User: The target is the CBS domain of rat H(+)/Cl(-) exchange transporter 3: MRPRRSDPPLAVLTQDNMTVDDIENMINETSYNGFPVIMSKESQRLVGFALRRDLTIAIESARKK

The starting antibody Fv is: VH: QVQLVQSGAEVKKPGASVKVSCKASGYNIIVHDLNWMRQAPGQGLEWMGWIIPVVGLITYADKFQGRVTFTLDTSISTAYMELSRLRSDDTAVYYCARRAYDENLGVYIDIWGQGTLVTVSS VL: DVVMTQSPLSLPVTLGQPASISCRSSQSLSKDYNPNALHWYLQKPGQSPQLLIYEVSNRFSGVPDRFSGSGSGTDFTLKISRVEAEDVGVYYCMQDLQLPFTFGQGTKLEIK

Folding the sequences together gives this model.
Amino acid sequence: MRPRRSDPPLAVLTQDNMTVDDIENMINETSYNGFPVIMSKESQRLVGFALRRDLTIAIESARKK
Amino acid sequence: QVQLVQSGAEVKKPGASVKVSCKASGYNIIVHDLNWMRQAPGQGLEWMGWIIPVVGLITYADKFQGRVTFTLDTSISTAYMELSRLRSDDTAVYYCARRAYDENLGVYIDIWGQGTLVTVSS
Amino acid sequence: DVVMTQSPLSLPVTLGQPASISCRSSQSLSKDYNPNALHWYLQKPGQSPQLLIYEVSNRFSGVPDRFSGSGSGTDFTLKISRVEAEDVGVYYCMQDLQLPFTFGQGTKLEIK
């Protein structure tokens, strides 16, 4: 069974409402190398792309504190 | 061509603050990480922290936590580093540097600003 | 923090001779998602650092093939097969496996 088009948002980060927990959950729940970042769920405007490698580095640093 | 152009040299007294600007051209400043380093005269390089603009994540090295602030004004493609409560051992050349990924997802610091000398003296 | 230790710290070399710079990290720089988090920079006199080798062994665009990098784990080497006058400066290794990112102390290469 393949996901419908409306299901892919699980791998998308939203700039306007993003927390450290949101990022950590995405990293833990997927194996993608990068994540599209959109401005908001309403606009769906692509802002950029975040690398898993860099998000992991940042989250690991935050956990040590 | 990709460039990071920094603001000019500054002379400060102990206890003051300094704000160094870093203007990006040739790429969209939000696409890649921006790092700040410093180099005291005759010494090595020291990482001060980074910003991941696309997700708004900022990390400061522990040594600077509480004294340094990174900000970004995307409308003019400019990043800022402000260091407060300056002391003589903050005398250094300050660099901004882009940490970019390529199409093969290699990641490395590839572009450095020209550096900004900040001198802190009584 | 990951401590990066370079040797030698001063490297006088005769033009046309080989040079070798060692970099040792206090912990392994290899992770499954980031297996090669070691890079080499050259800071020529009066200039900003410039990238030479990224991810252990890859020459950056425009870097002459007389520069090569190797190593794994905690031990890394930068080699220059034949030193030219333009190679004068301070060489730094740098790790970006974890925060804070850290540099070696630098190796000053000079022509004797």

Where do they meet?

Expert: The site centres on the target helix bearing Arg53, Asp54 and Ile57, and on neighbouring strands. Antibody residues are marked HC (heavy chain) or LC (light chain), and unmarked residues are the target's. Numbering is sequential along each chain. All structures and binding changes here are computed, with no measurement to confirm them.

User: What if HC tryptophan 50 goes to histidine and HC arginine 99 to lysine?

Expert: The pair is predicted to be damaging. In the baseline, the best design so far, HC Trp50 lies against Asp54, Ile57 and Ala58, and HC Arg99 salt-bridges Asp54. The variant cannot be placed reliably, so its contacts are unknown.

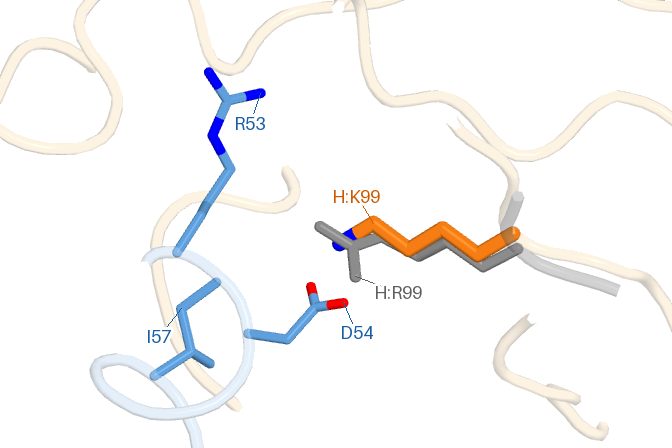
HC arginine 99 to lysine, with the old side chain gray, the new one orange, and target Arg53, Asp54 and Ile57 blue. Dashes in these pictures mark polar contacts in a single prediction; the description keeps to bonds found in a majority of the models.

User: And HC isoleucine 30 to threonine with LC aspartate 32 to serine?

Expert: This step is predicted to be neutral, so the baseline stays. HC Ile30 only grazes Val47, and neither LC Asp32 nor the new residues touch the target steadily.

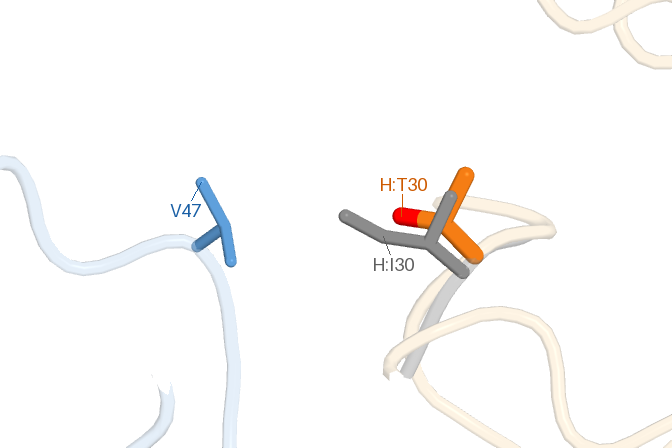
HC isoleucine 30 to threonine, beside Val47.

User: LC glutamate 55 to tyrosine and LC leucine 99 to valine?

Expert: That is expected to be a weaker binder. It removes the charge pairing with Arg53 and shortens a side chain resting on Ile57 and Ser61. Either could matter, but no dependable structure emerges.

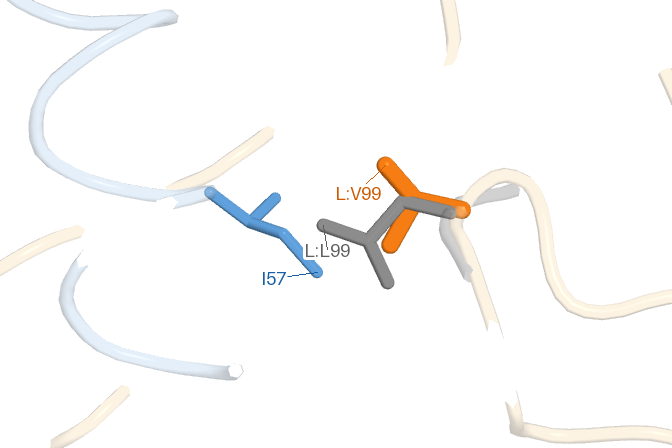
LC leucine 99 to valine near Ile57, with the old binder overlaid on the new pose.

User: What about HC arginine 99 to lysine with LC asparagine 34 to phenylalanine?

Expert: These are predicted to be tolerated, without displacing the baseline. Lysine keeps the Asp54 salt bridge, though it sits near the like-charged Arg53. Phenylalanine leans on Arg53 as asparagine does.

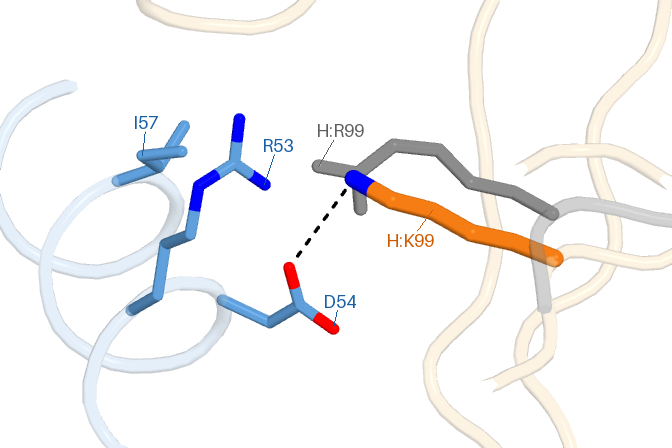
HC arginine 99 to lysine, with Arg53, Asp54 and Ile57.

User: HC tryptophan 50 to tyrosine and HC isoleucine 52 to lysine?

Expert: The variant is less likely to bind, by the model. Both original residues sit against Asp54. Lysine might seem to suit that acid, but the placement is too uncertain to show any pairing.

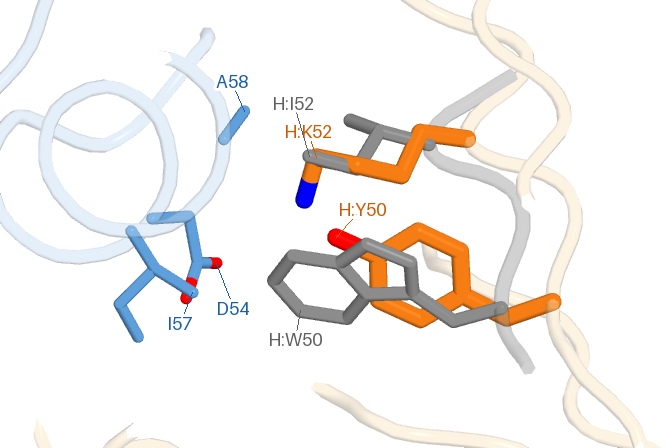
HC tryptophan 50 to tyrosine and HC isoleucine 52 to lysine, with Asp54, Ile57 and Ala58.

User: Suppose HC tryptophan 50 goes to methionine and HC isoleucine 52 to tyrosine?

Expert: This is predicted to be deleterious, and no trustworthy arrangement results. The original shapes may fit around Asp54 better, though neither substitution is tested alone.

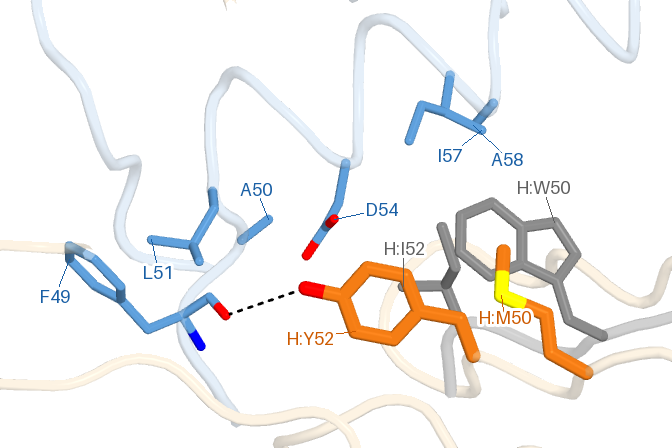
HC tryptophan 50 to methionine and HC isoleucine 52 to tyrosine, near Leu51, Asp54 and Ile57.

User: HC valine 54 to isoleucine with LC phenylalanine 101 to tryptophan?

Expert: Predicted binding is about the same, and neither is kept. Isoleucine preserves the backbone hydrogen bond to Gln15 and the packing against Val37, Val47, Gly48 and Ala50. LC Trp101 settles onto Ile57 while HC Trp50 loses it, perhaps an even trade.

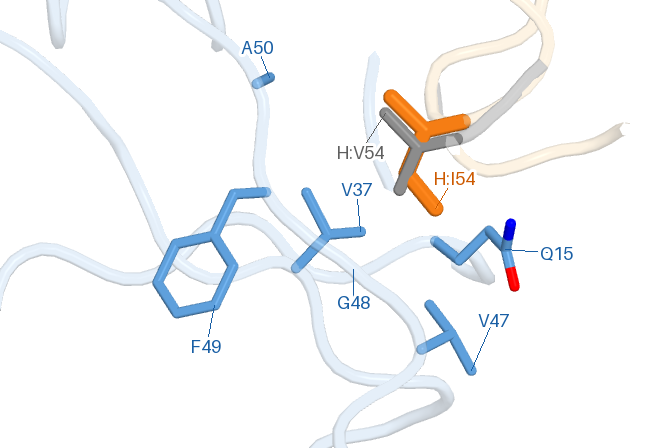
HC valine 54 to isoleucine, among Gln15, Val37, Val47 and Ala50.

User: HC proline 53 to tyrosine and LC phenylalanine 101 to tyrosine?

Expert: A weaker binder is expected. The originals merely brush Gln15 and Ile57, respectively, and the variant's position is unresolved, so contacts do not explain this.

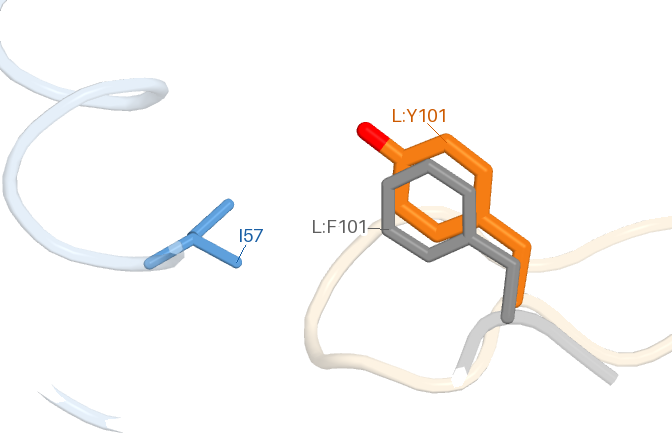
LC phenylalanine 101 to tyrosine, beside Ile57.

User: How about HC aspartate 33 to asparagine and HC leucine 105 to glycine?

Expert: This step is predicted to be beneficial and becomes the baseline. HC Asp33 puts a negative charge beside Asp54, whereas neutral asparagine hydrogen-bonds to it. Glycine gives up leucine's contact with target Asn33 and only skims Arg53. Relieved repulsion is a plausible cause, although the substitutions come together.

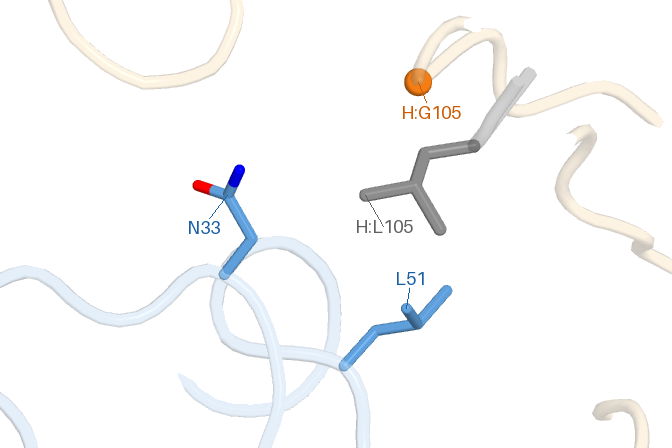
HC leucine 105 to glycine, with target Asn33 and Leu51.

User: HC asparagine 104 to aspartate and LC leucine 97 to alanine?

Expert: The prediction is neutral, leaving the baseline unchanged. HC position 104 makes no lasting contact either way, and both residues at LC position 97 scarcely reach Ile57.

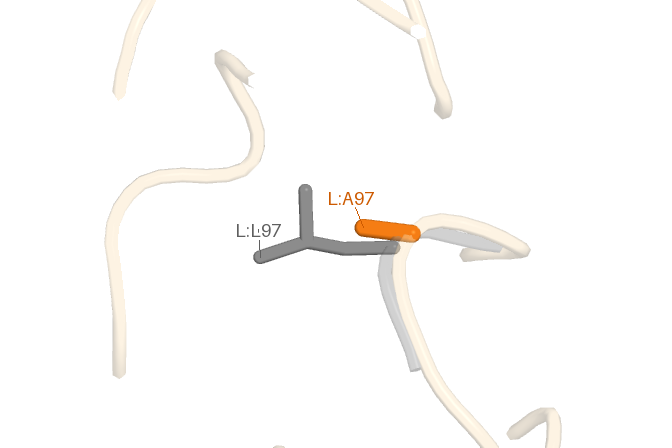
LC leucine 97 to alanine, with no target residue close enough to draw.

User: HC isoleucine 30 to threonine, HC leucine 57 to phenylalanine and HC glycine 105 to leucine?

Expert: This is expected to be a slightly stronger binder, and all three carry forward. HC Leu57 hardly reaches Ile23 and Ala58, while the larger ring covers both, plus Val20 and Leu55. The restored HC Leu105 regains target Asn33, and HC Thr30 loosens contact with Val47. Fuller hydrophobic packing may help, but the contributions cannot be separated.

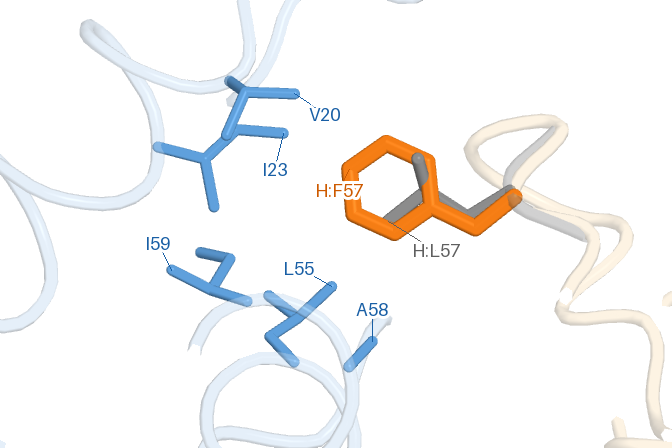
HC leucine 57 to phenylalanine, with Val20, Ile23, Leu55 and Ala58.

User: HC glycine 106 to lysine with LC tyrosine 33 to phenylalanine?

Expert: The pair is predicted to be advantageous and joins the baseline. Tyrosine's Thr56 contact and hydrogen bonds with Arg53 and Glu60 give way to phenylalanine packing against Ser31 and Arg52. Elsewhere, HC Leu105 gains Leu51 and LC Phe101 gains Ile57. Repacking may outweigh the lost bonds. HC position 106 has no steady contact before or after, but could act indirectly.

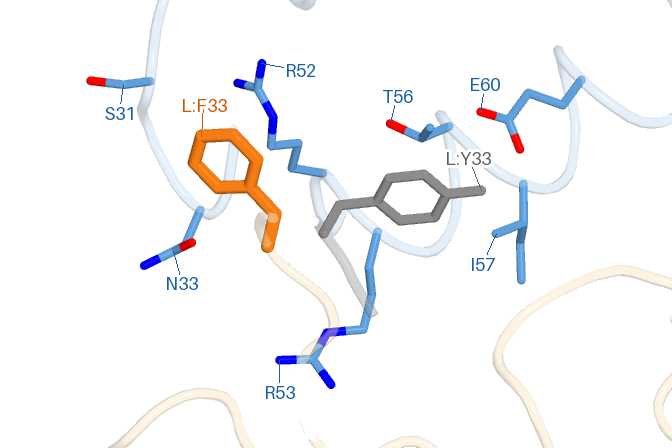
LC tyrosine 33 to phenylalanine, among Ser31, Arg52, Arg53, Thr56 and Glu60.

User: HC isoleucine 52 to methionine, HC lysine 106 to serine and LC alanine 37 to glycine?

Expert: By the model, this variant is less likely to bind. Methionine keeps Asp54 and adds Leu55, while the other two positions stay off the target. However, HC Val54 loses Val47 and Ala50, and HC Phe57 loses Leu55, suggesting a disturbed loop fit.

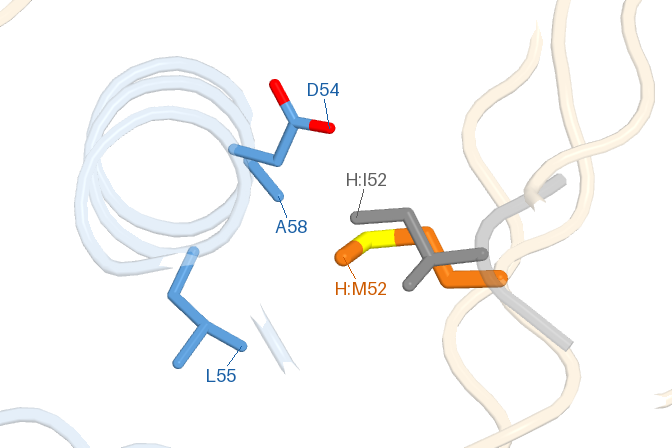
HC isoleucine 52 to methionine, with Asp54, Leu55 and Ala58.

User: HC tryptophan 50 to lysine and HC arginine 99 to isoleucine?

Expert: These are predicted to be severely damaging, with no credible placement. They remove the ring against Asp54 and Ile57 and the salt bridge to Asp54, probably undermining the centre of the interface.

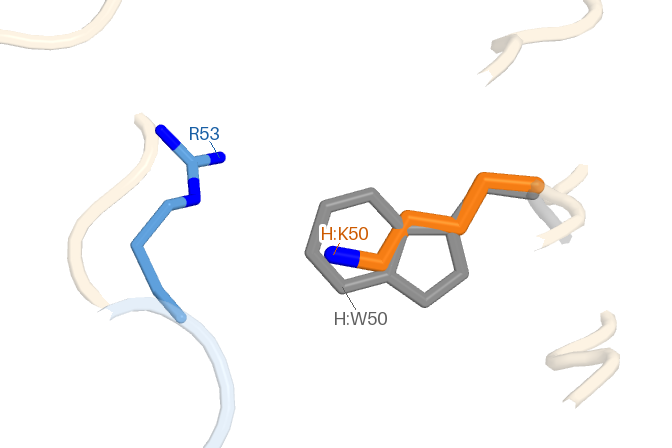
HC tryptophan 50 to lysine near Arg53, with the old binder overlaid on the new pose.

User: HC valine 55 to methionine and HC tyrosine 101 to isoleucine?

Expert: A far weaker binder is expected. Isoleucine retains the Leu51 contact, but methionine trades Met18 and Leu55 for Leu13, Ile23 and Val37. HC Val54 loses Val47 and Ala50, and HC Phe57 loses Val20, so the longer side chain may displace its neighbours.

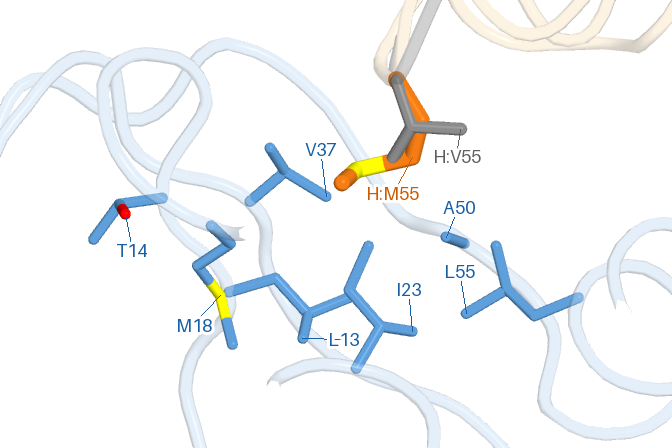
HC valine 55 to methionine, among Leu13, Met18, Ile23, Val37 and Leu55.

User: Which design comes out best?

Expert: The best is this baseline: VH: QVQLVQSGAEVKKPGASVKVSCKASGYNITVHNLNWMRQAPGQGLEWMGWIIPVVGFITYADKFQGRVTFTLDTSISTAYMELSRLRSDDTAVYYCARRAYDENLKVYIDIWGQGTLVTVSS VL: DVVMTQSPLSLPVTLGQPASISCRSSQSLSKDFNPNALHWYLQKPGQSPQLLIYEVSNRFSGVPDRFSGSGSGTDFTLKISRVEAEDVGVYYCMQDLQLPFTFGQGTKLEIK

It differs from the start by HC Thr30, HC Asn33, HC Phe57, HC Lys106 and LC Phe33. It is expected to be a far stronger binder, with moderate confidence in the modelled interface.

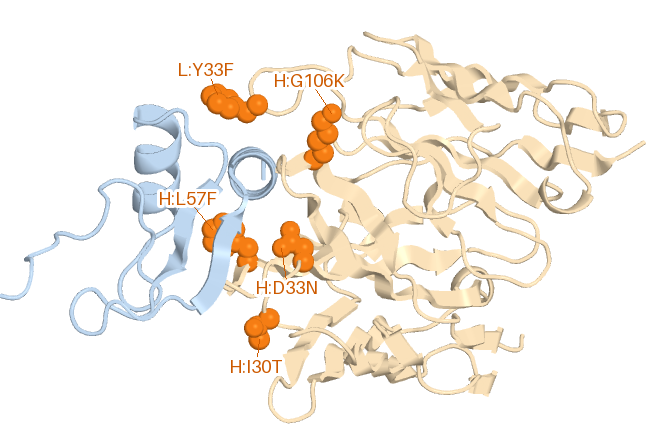
The final complex, with the target pale blue, the binder pale orange and side chains that differ from the start as orange spheres.

User: What does this target want from a binder?

Expert: The predictions favor surrounding Asp54 with a neutral hydrogen-bonding partner at HC 33, a positive charge at HC 99, and packing from HC Trp50 and HC Ile52. They also favor compact, branched side chains at HC 54 and HC 55 on the hydrophobic surface, and phenylalanines at HC 57 and LC 33. LC Leu99 and LC Phe101 cover Ile57, while complementary charges pair LC Glu55 with Arg53, LC Lys31 with Glu60, and HC Asp62 with Lys65.

They argue against putting an acid beside Asp54, replacing HC Trp50, or placing longer side chains at HC 52 and HC 55. Each preference is inferred from substitutions made in combination.